# Mutating a nanobody against ribosome-recycling factor

The surface covered by this nanobody lies on ribosome-recycling factor from Limosilactobacillus reuteri. It consists mostly of loops, together with a few strand and helix residues.

Target sequence: MATGKQILNEAKDKMAKSGDALRRTLADIRAGRANASLLNGVKVDYYGAPTPLNQVASITIPEARQLLVTPYDESSLDNIEKAIYAANLGLTPQNDGSAIRILIPQLTEERRKELVKDVKAELEKAKVAVRNVRREAMDDLKKGNKDGDFNDDEFHDLEKKVQTETDNGIKNLENIAADKEKELMG

Starting nanobody sequence: EVQLVESGGGLVQPGGSLTLSCAASGFTVSKYQMAWYRQAPGKKRELVAYIELGGGTWYMKSVKGRFTISRDNAKNSVYLQMNSLRAEDTAVYYCAALSDRDFDTYWGQGTLVTVSS

The two are predicted to dock like this:
Amino acid sequence: MATGKQILNEAKDKMAKSGDALRRTLADIRAGRANASLLNGVKVDYYGAPTPLNQVASITIPEARQLLVTPYDESSLDNIEKAIYAANLGLTPQNDGSAIRILIPQLTEERRKELVKDVKAELEKAKVAVRNVRREAMDDLKKGNKDGDFNDDEFHDLEKKVQTETDNGIKNLENIAADKEKELMG
Amino acid sequence: EVQLVESGGGLVQPGGSLTLSCAASGFTVSKYQMAWYRQAPGKKRELVAYIELGGGTWYMKSVKGRFTISRDNAKNSVYLQMNSLRAEDTAVYYCAALSDRDFDTYWGQGTLVTVSS
Repeated sequence: MATGKQILNEAKDKMAKSGDALRRTLADIRAGRANASLLNGVKVDYYGAPTPLNQVASITIPEARQLLVTPYDESSLDNIEKAIYAANLGLTPQNDGSAIRILIPQLTEERRKELVKDVKAELEKAKVAVRNVRREAMDDLKKGNKDGDFNDDEFHDLEKKVQTETDNGIKNLENIAADKEKELMG
Repeated sequence: EVQLVESGGGLVQPGGSLTLSCAASGFTVSKYQMAWYRQAPGKKRELVAYIELGGGTWYMKSVKGRFTISRDNAKNSVYLQMNSLRAEDTAVYYCAALSDRDFDTYWGQGTLVTVSS
């Protein structure tokens, strides 16, 4: 039998994980703006070891539609170019011998609308997940109360706390989605 | 389906001018970020200029002030006006359309520009 505090803490953790999952899902949606985070997954062969790109190069935004990747060590330039191609991000690196320039495709209005619809769909899926966590937690609390693990006063207090965490979880999801929609709208 | 056809290349004297044209079919140039690239013999392809959906432009340092990218929506075409040409501008010039959806940059076949005495 889980304690009432254990039930609440598990619900809080699962709701936080739903928010983290939403953040990861929305991070894959490109807004058509130059952002160093577009290259976050790129690993470069640096002296035989796969190394994050930001550890071997400076990533800057000289223009709204451009990323500029300047290696700290010029000898890494070709490996950095290869790593960007290998990451299969749909980005075409342009190597000028000193740095790598990446032109970021601009979203069409049609594509922008599609992505906003996708963000809203992912938000609703995440809200369902949070509500399912609430339902599971409420069922566990009812069982614990029936089994005598806590009295009616404790049970009602725990129910209120689970509802409060659910409300906070939904607000967090809505804020995550709103930030992404604002990014897509430009 | 998507096609880009460049034209207007040729032989020109240093200090001369050329206008490159890129006729698009299968899509509307006003709905895509359009760019010109060039590839000189023995060198990698490099970005020369682009024009954004809203009409904003960018140029590489060595051509800024000499080259002008433009778009004509009625003709579904993109142009590169090249003035004050130099020997180092000698290259095959490629028109490109950039899509954020299908991981492809659509390329034309290229048009050769030779700047020589």

Residues are numbered sequentially along each chain, not by an antibody scheme. All structures and outcomes below were computed, and none was checked by experiment. Each candidate was made from, and compared with, the best design at that point, called the parent.

Candidate 1. W58Y, in CDR2, lowered predicted affinity and was dropped. Neither the starting nanobody nor this mutant could be placed reliably on the target, so no contacts were available to explain the difference.

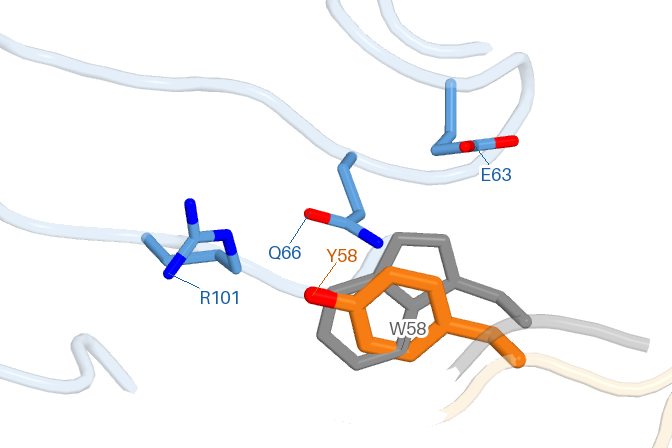
W58Y with target Glu63, Gln66 and Arg101; close-ups show the old side chain in gray, the new one in orange and target residues in blue. Dashes in these pictures mark polar contacts in a single prediction; the text goes by what most predictions agree on, which may be fewer bonds.

Candidate 2. Q33M/D100A brought a large predicted gain and became the parent. The nanobody now adopted a credible pose. In CDR1, Met33 lay against target Arg65 and Leu103, while Ala100 in CDR3 met target Pro105, Gln106 and Leu107. Both mutations put nonpolar side chains beside hydrophobic target groups, a plausible benefit, but this pair alone could not show which mattered.

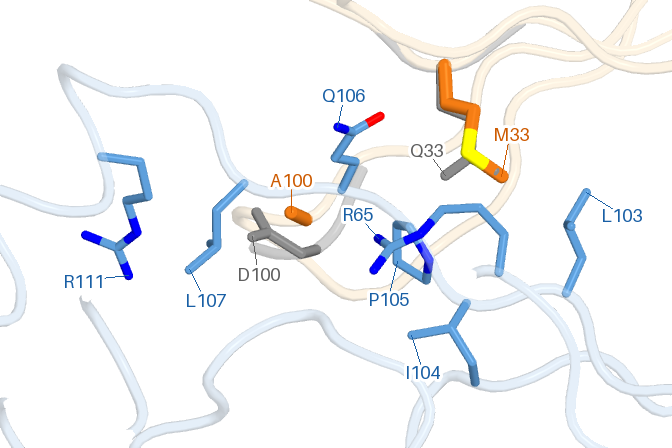
Q33M/D100A with target Arg65, Leu103, Pro105, Gln106 and Leu107.

Candidate 3. K31S/M33L left predicted affinity about the same, and the parent stayed. Binder Leu33 reached target Arg65 and Leu103 as methionine had, suggesting that either aliphatic side chain could serve. Binder Lys31 had formed a salt bridge with target Glu110, whereas serine only grazed target Thr108. Elsewhere, binder Lys44 gained a salt bridge to target Asp78, and binder Arg101 lost one to target Glu114.

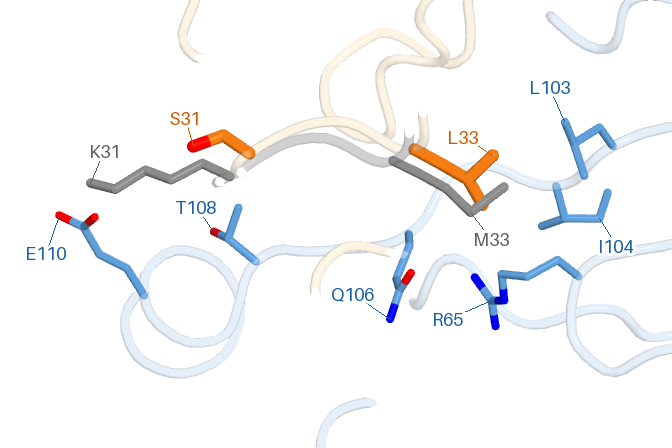
K31S/M33L with target Arg65, Leu103, Thr108 and Glu110.

Candidate 4. With F103W, in CDR3, predicted affinity rose, and the mutation was carried forward. Binder Phe103 had rested on target Arg30, Gly90, Leu91 and Pro105. Tryptophan touched target Gly32 in place of Gly90 and kept the other partners. Its larger ring system probably covered this patch of loops more fully.

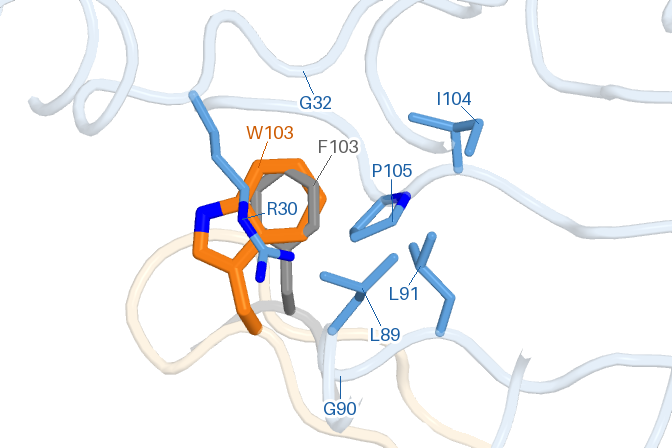
F103W with target Arg30, Gly32, Gly90, Leu91 and Pro105.

Candidate 5. S99D was predicted to be damaging and was not kept. Both serine and aspartate at this CDR3 position only brushed target Pro105. Some contacts formed elsewhere, but binder Arg101 lost its salt bridge to target Glu114, and binder Trp103 lost touch with target Gly32. The added charge may have disturbed the loop indirectly.

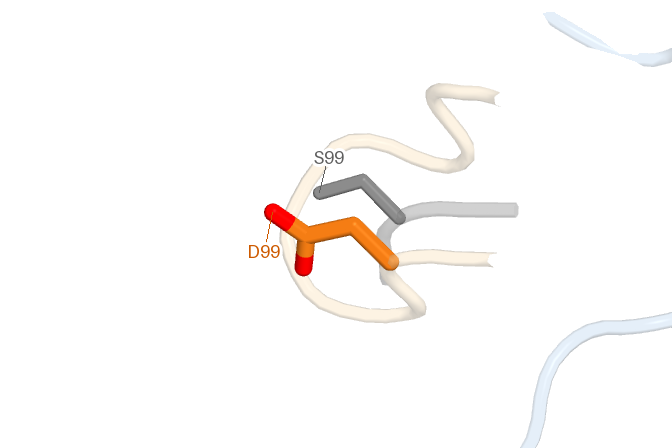
S99D, with no target residue near enough to be drawn.

Candidate 6. Predicted affinity fell sharply with A35F, which was discarded. Binder Ala35 had made only marginal contact with target Leu103, and with phenylalanine there was no dependable pose. The ring probably had too little room: a light contact does not always mean there is space to fill.

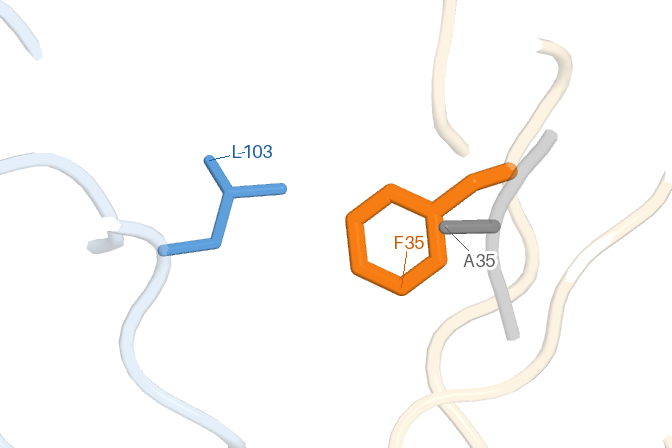
A35F with target Leu103.

Candidate 7. L53I/W58Y was predicted to be tolerated, with no clear change, so the parent remained. Like leucine, binder Ile53 lay against target Gln106 and Thr108 and made a backbone hydrogen bond to Gln106, a bond that needs no particular side chain. Binder Tyr58 retained target Glu63 and Gln66 but gave up target Arg101, which binder Met60 now contacted.

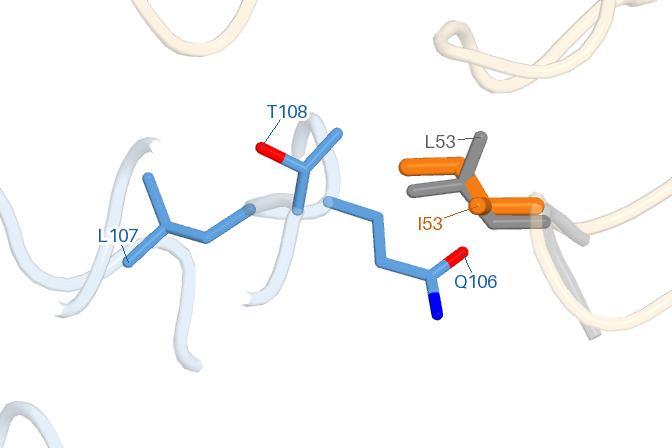
L53I with target Gln106, Leu107 and Thr108.

Candidate 8. W58S/S99M caused a large predicted loss and was set aside. No reliable pose remained. Serine removed the ring that binder Trp58 had laid across target Glu63, Gln66 and Arg101, while methionine added bulk where binder Ser99 had scarcely reached the target. Either change, or both, could have been responsible.

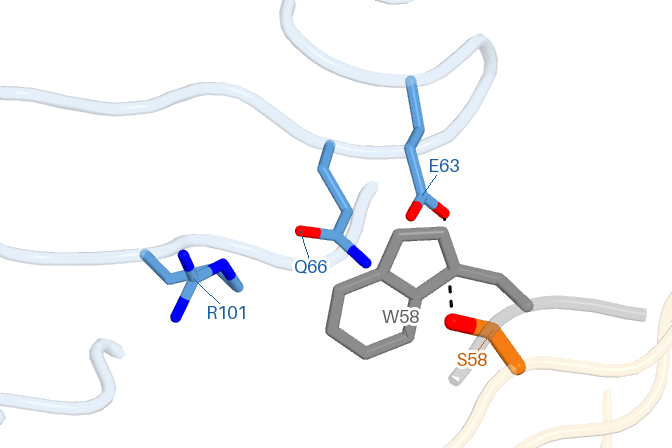
W58S with target Glu63, Gln66 and Arg101.

Candidate 9. Predicted affinity was lower for A35S/W103N, and neither mutation was kept. Binder Ser35 grazed target Leu103 just as alanine had. Binder Asn103, however, reached only target Gly90, where tryptophan had spanned Arg30, Gly32, Leu91 and Pro105. The lost aromatic surface was the likelier cause, although the pairing left that unproven.

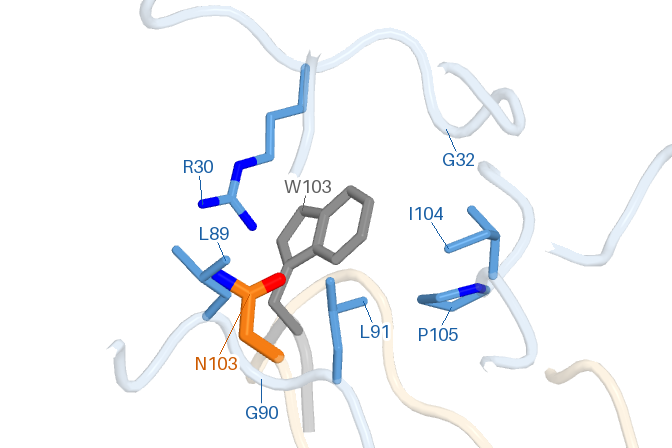
W103N with target Arg30, Gly32, Gly90, Leu91 and Pro105.

Candidate 10. Y50M/S99F decreased predicted affinity greatly and was rejected. In the parent's CDR2, Tyr50 had pressed against target Arg65, Gln66 and Leu103 and hydrogen-bonded to Gln66. Methionine has neither the ring nor the hydroxyl, but the mutant could not be placed with confidence, and the bulk of binder Phe99 may also have contributed.

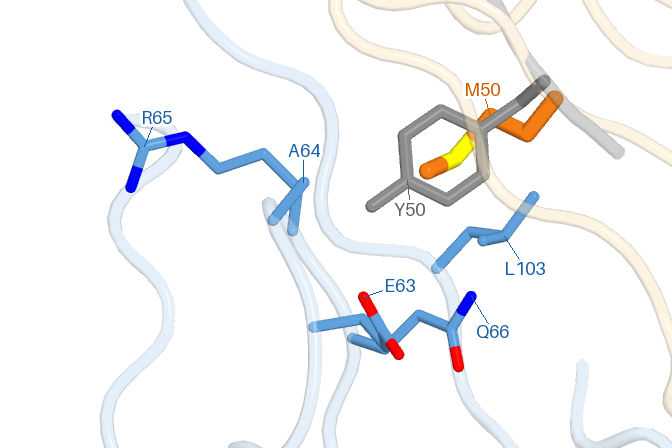
Y50M with target Arg65, Gln66 and Leu103.

Candidate 11. The reversion M33Q produced a large predicted loss, so methionine stayed. Glutamine still touched target Leu103 and Gln106 and even added a hydrogen bond to the Gln106 backbone, but both it and binder Tyr50 lost contact with target Arg65. This single change showed the importance of binder Met33. The new bond apparently could not repay the cost of putting a polar amide against a leucine.

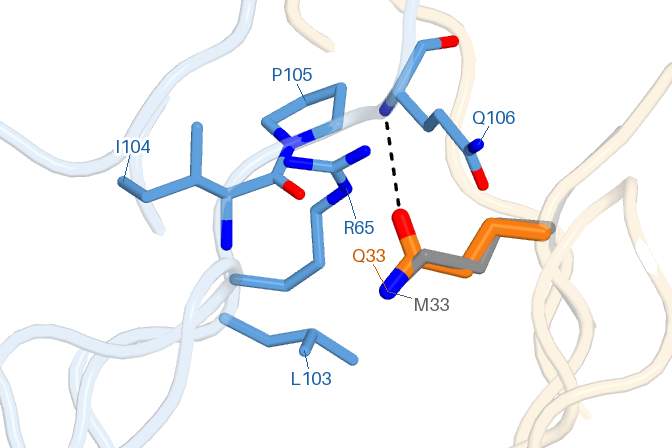
M33Q with target Arg65, Leu103 and Gln106.

Candidate 12. Predicted affinity decreased with Y50T, and the parent was retained. Threonine kept the contact with target Leu103 but lost those with Arg65 and Gln66, including the hydrogen bond. A new salt bridge from binder Glu52 to target Arg65 did not make up the difference, suggesting that tyrosine's reach mattered here.

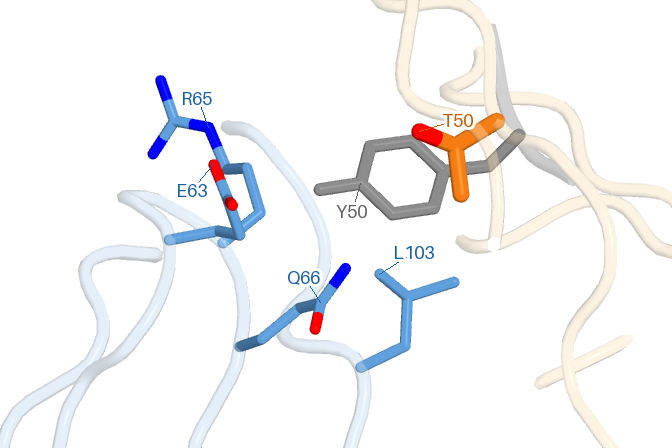
Y50T with target Glu63, Arg65, Gln66 and Leu103.

Candidate 13. W103Y gave a predicted loss and was dropped. Tyrosine contacted target Arg30, Gly90, Leu91 and Pro105, the same set as phenylalanine had. Both single-ring side chains had now trailed tryptophan, which pointed to the size and shape of the ring system as the useful feature.

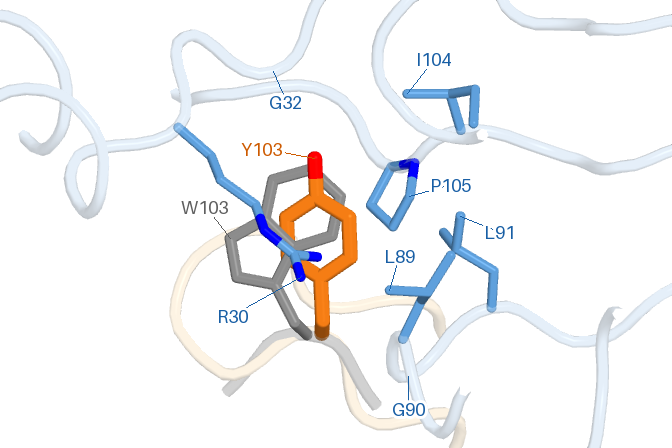
W103Y with target Arg30, Gly32, Gly90, Leu91 and Pro105.

Candidate 14. The reversion A100D left predicted affinity essentially unchanged, and alanine stayed. Aspartate gave up target Pro105 but kept Leu107, reached Arg111 and hydrogen-bonded to both the side chain and backbone of Thr108. These gains may have balanced losses elsewhere, including the hydrogen bond from binder Tyr50 to target Gln66. Taken together, the two reversions suggested that Q33M had supplied most of the gain in candidate 2.

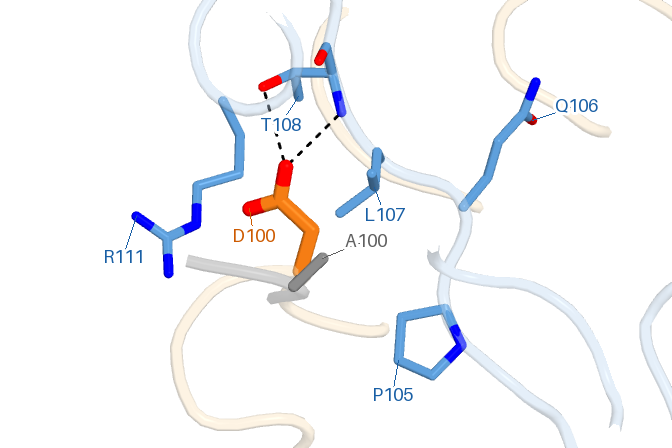
A100D with target Pro105, Leu107, Thr108 and Arg111.

Candidate 15. For A35T/W103F, predicted affinity fell, and the pair was not adopted. Binder Thr35 still hardly met target Leu103, and binder Phe103 returned to its earlier contacts. The backbone hydrogen bond from binder Leu53 to target Gln106 also disappeared. Undoing the tryptophan could account for the decline, so the effect of threonine remained uncertain.

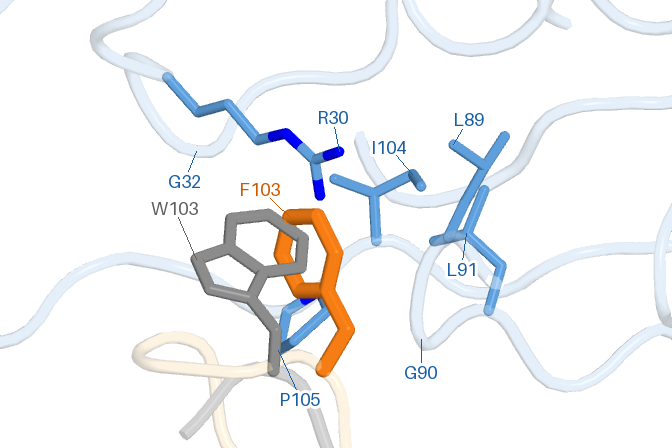
W103F with target Arg30, Gly32, Gly90, Leu91 and Pro105.

Candidate 16. E52L was predicted to be severely damaging and was discarded. Binder Glu52, in CDR2, had rested against target Arg65 and had formed a salt bridge with it in some candidates. With leucine, the nanobody had no trustworthy placement. A negative charge beside that arginine probably helped to position the loop.

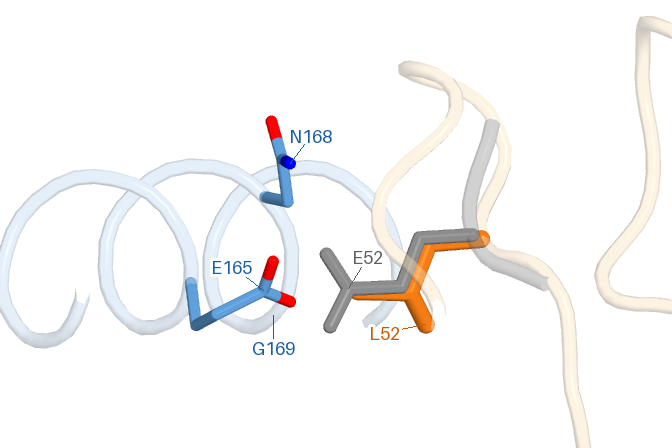
E52L, with the old binder laid onto the new pose, beside target Glu165, Asn168 and Gly169.

Candidate 17. Predicted affinity was far lower with W58E/L98M, leaving the parent in place. The pose again became uncertain. Glutamate at binder position 58 removed a ring and might have been repelled by target Glu63. Binder Leu98 had contacted target Leu103 and Pro105, however, so its replacement could also have been costly.

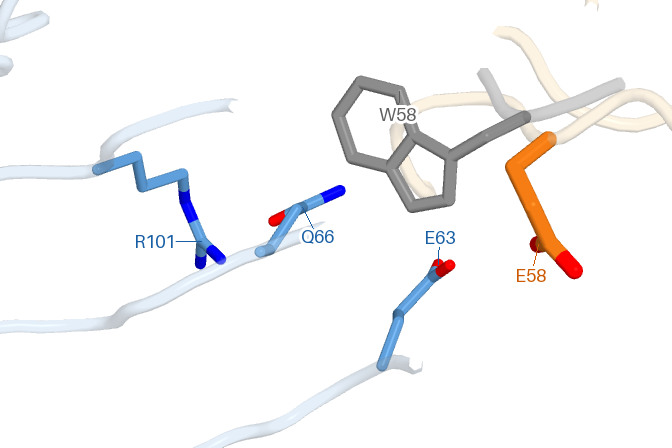
W58E with target Glu63, Gln66 and Arg101.

Candidate 18. W58Y/D104R increased predicted affinity slightly and became the parent. As in candidate 7, binder Tyr58 held target Glu63 and Gln66 while binder Met60 took over target Arg101. Binder Arg104, like the aspartate before it, only skimmed target Gly90. The contacts did not explain the small gain, and neither mutation could be credited alone.

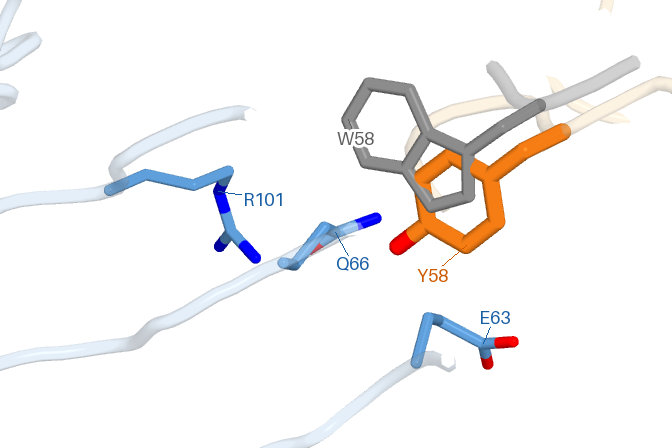
W58Y with target Glu63, Gln66 and Arg101.

Candidate 19. Y32T, in CDR1, was predicted to be advantageous and was kept. Neither side chain made a lasting contact with the target, so the effect was presumably indirect. Binder Arg101 no longer sat near the like charge of target Arg111, which may have eased repulsion. It also lost its salt bridge to target Glu114, however, and binder Leu47 lost contact with target Arg101, so the cause remained unclear.

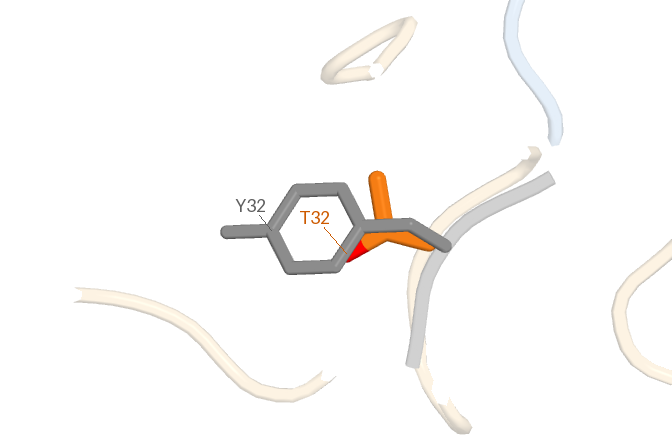
Y32T, with no target residue close enough to be shown.

The best design overall was candidate 19, which carried Y32T/Q33M/W58Y/D100A/F103W/D104R. Its predicted affinity was far higher than that of the starting nanobody, and its interface was modelled with moderate confidence.

Final nanobody sequence: EVQLVESGGGLVQPGGSLTLSCAASGFTVSKTMMAWYRQAPGKKRELVAYIELGGGTYYMKSVKGRFTISRDNAKNSVYLQMNSLRAEDTAVYYCAALSARDWRTYWGQGTLVTVSS

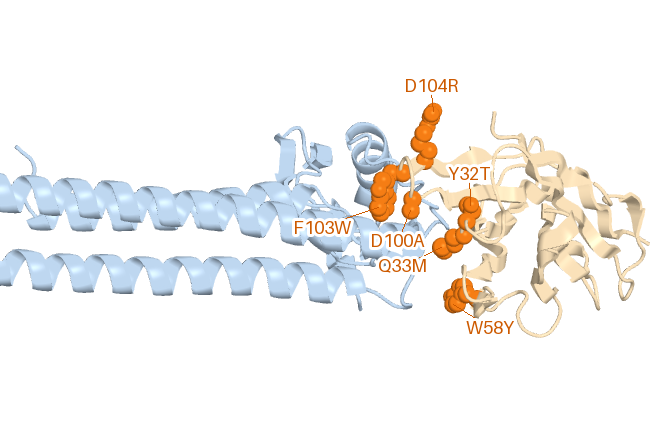
The whole final complex, with the target in pale blue, the binder in pale orange and side chains that differ from the start as orange spheres.

The predictions favored a binder that covered target Leu103 and Pro105 with nonpolar side chains. Binder position 33 did well with methionine, and apparently leucine, while position 103 did best with tryptophan, which reached from target Pro105 to Arg30. Around target Arg65 and Gln66, the preferred binder residues were tyrosine at 50, glutamate at 52 and probably an aromatic ring at 58. Binder Leu98 and the framework residues Tyr37 and Leu47 also covered target Leu103, and binder Lys44 paired with target Asp78 and Glu81, though none of these was mutated alone.

Binder position 100 accepted alanine or aspartate, position 53 appeared to accept leucine or isoleucine, and threonine outperformed tyrosine at 32 without a steady contact. The binder changes that the predictions argued against were glutamine at 33, a bulky ring at 35, smaller side chains at 50 or 103, a hydrophobic replacement for Glu52 and aspartate at 99.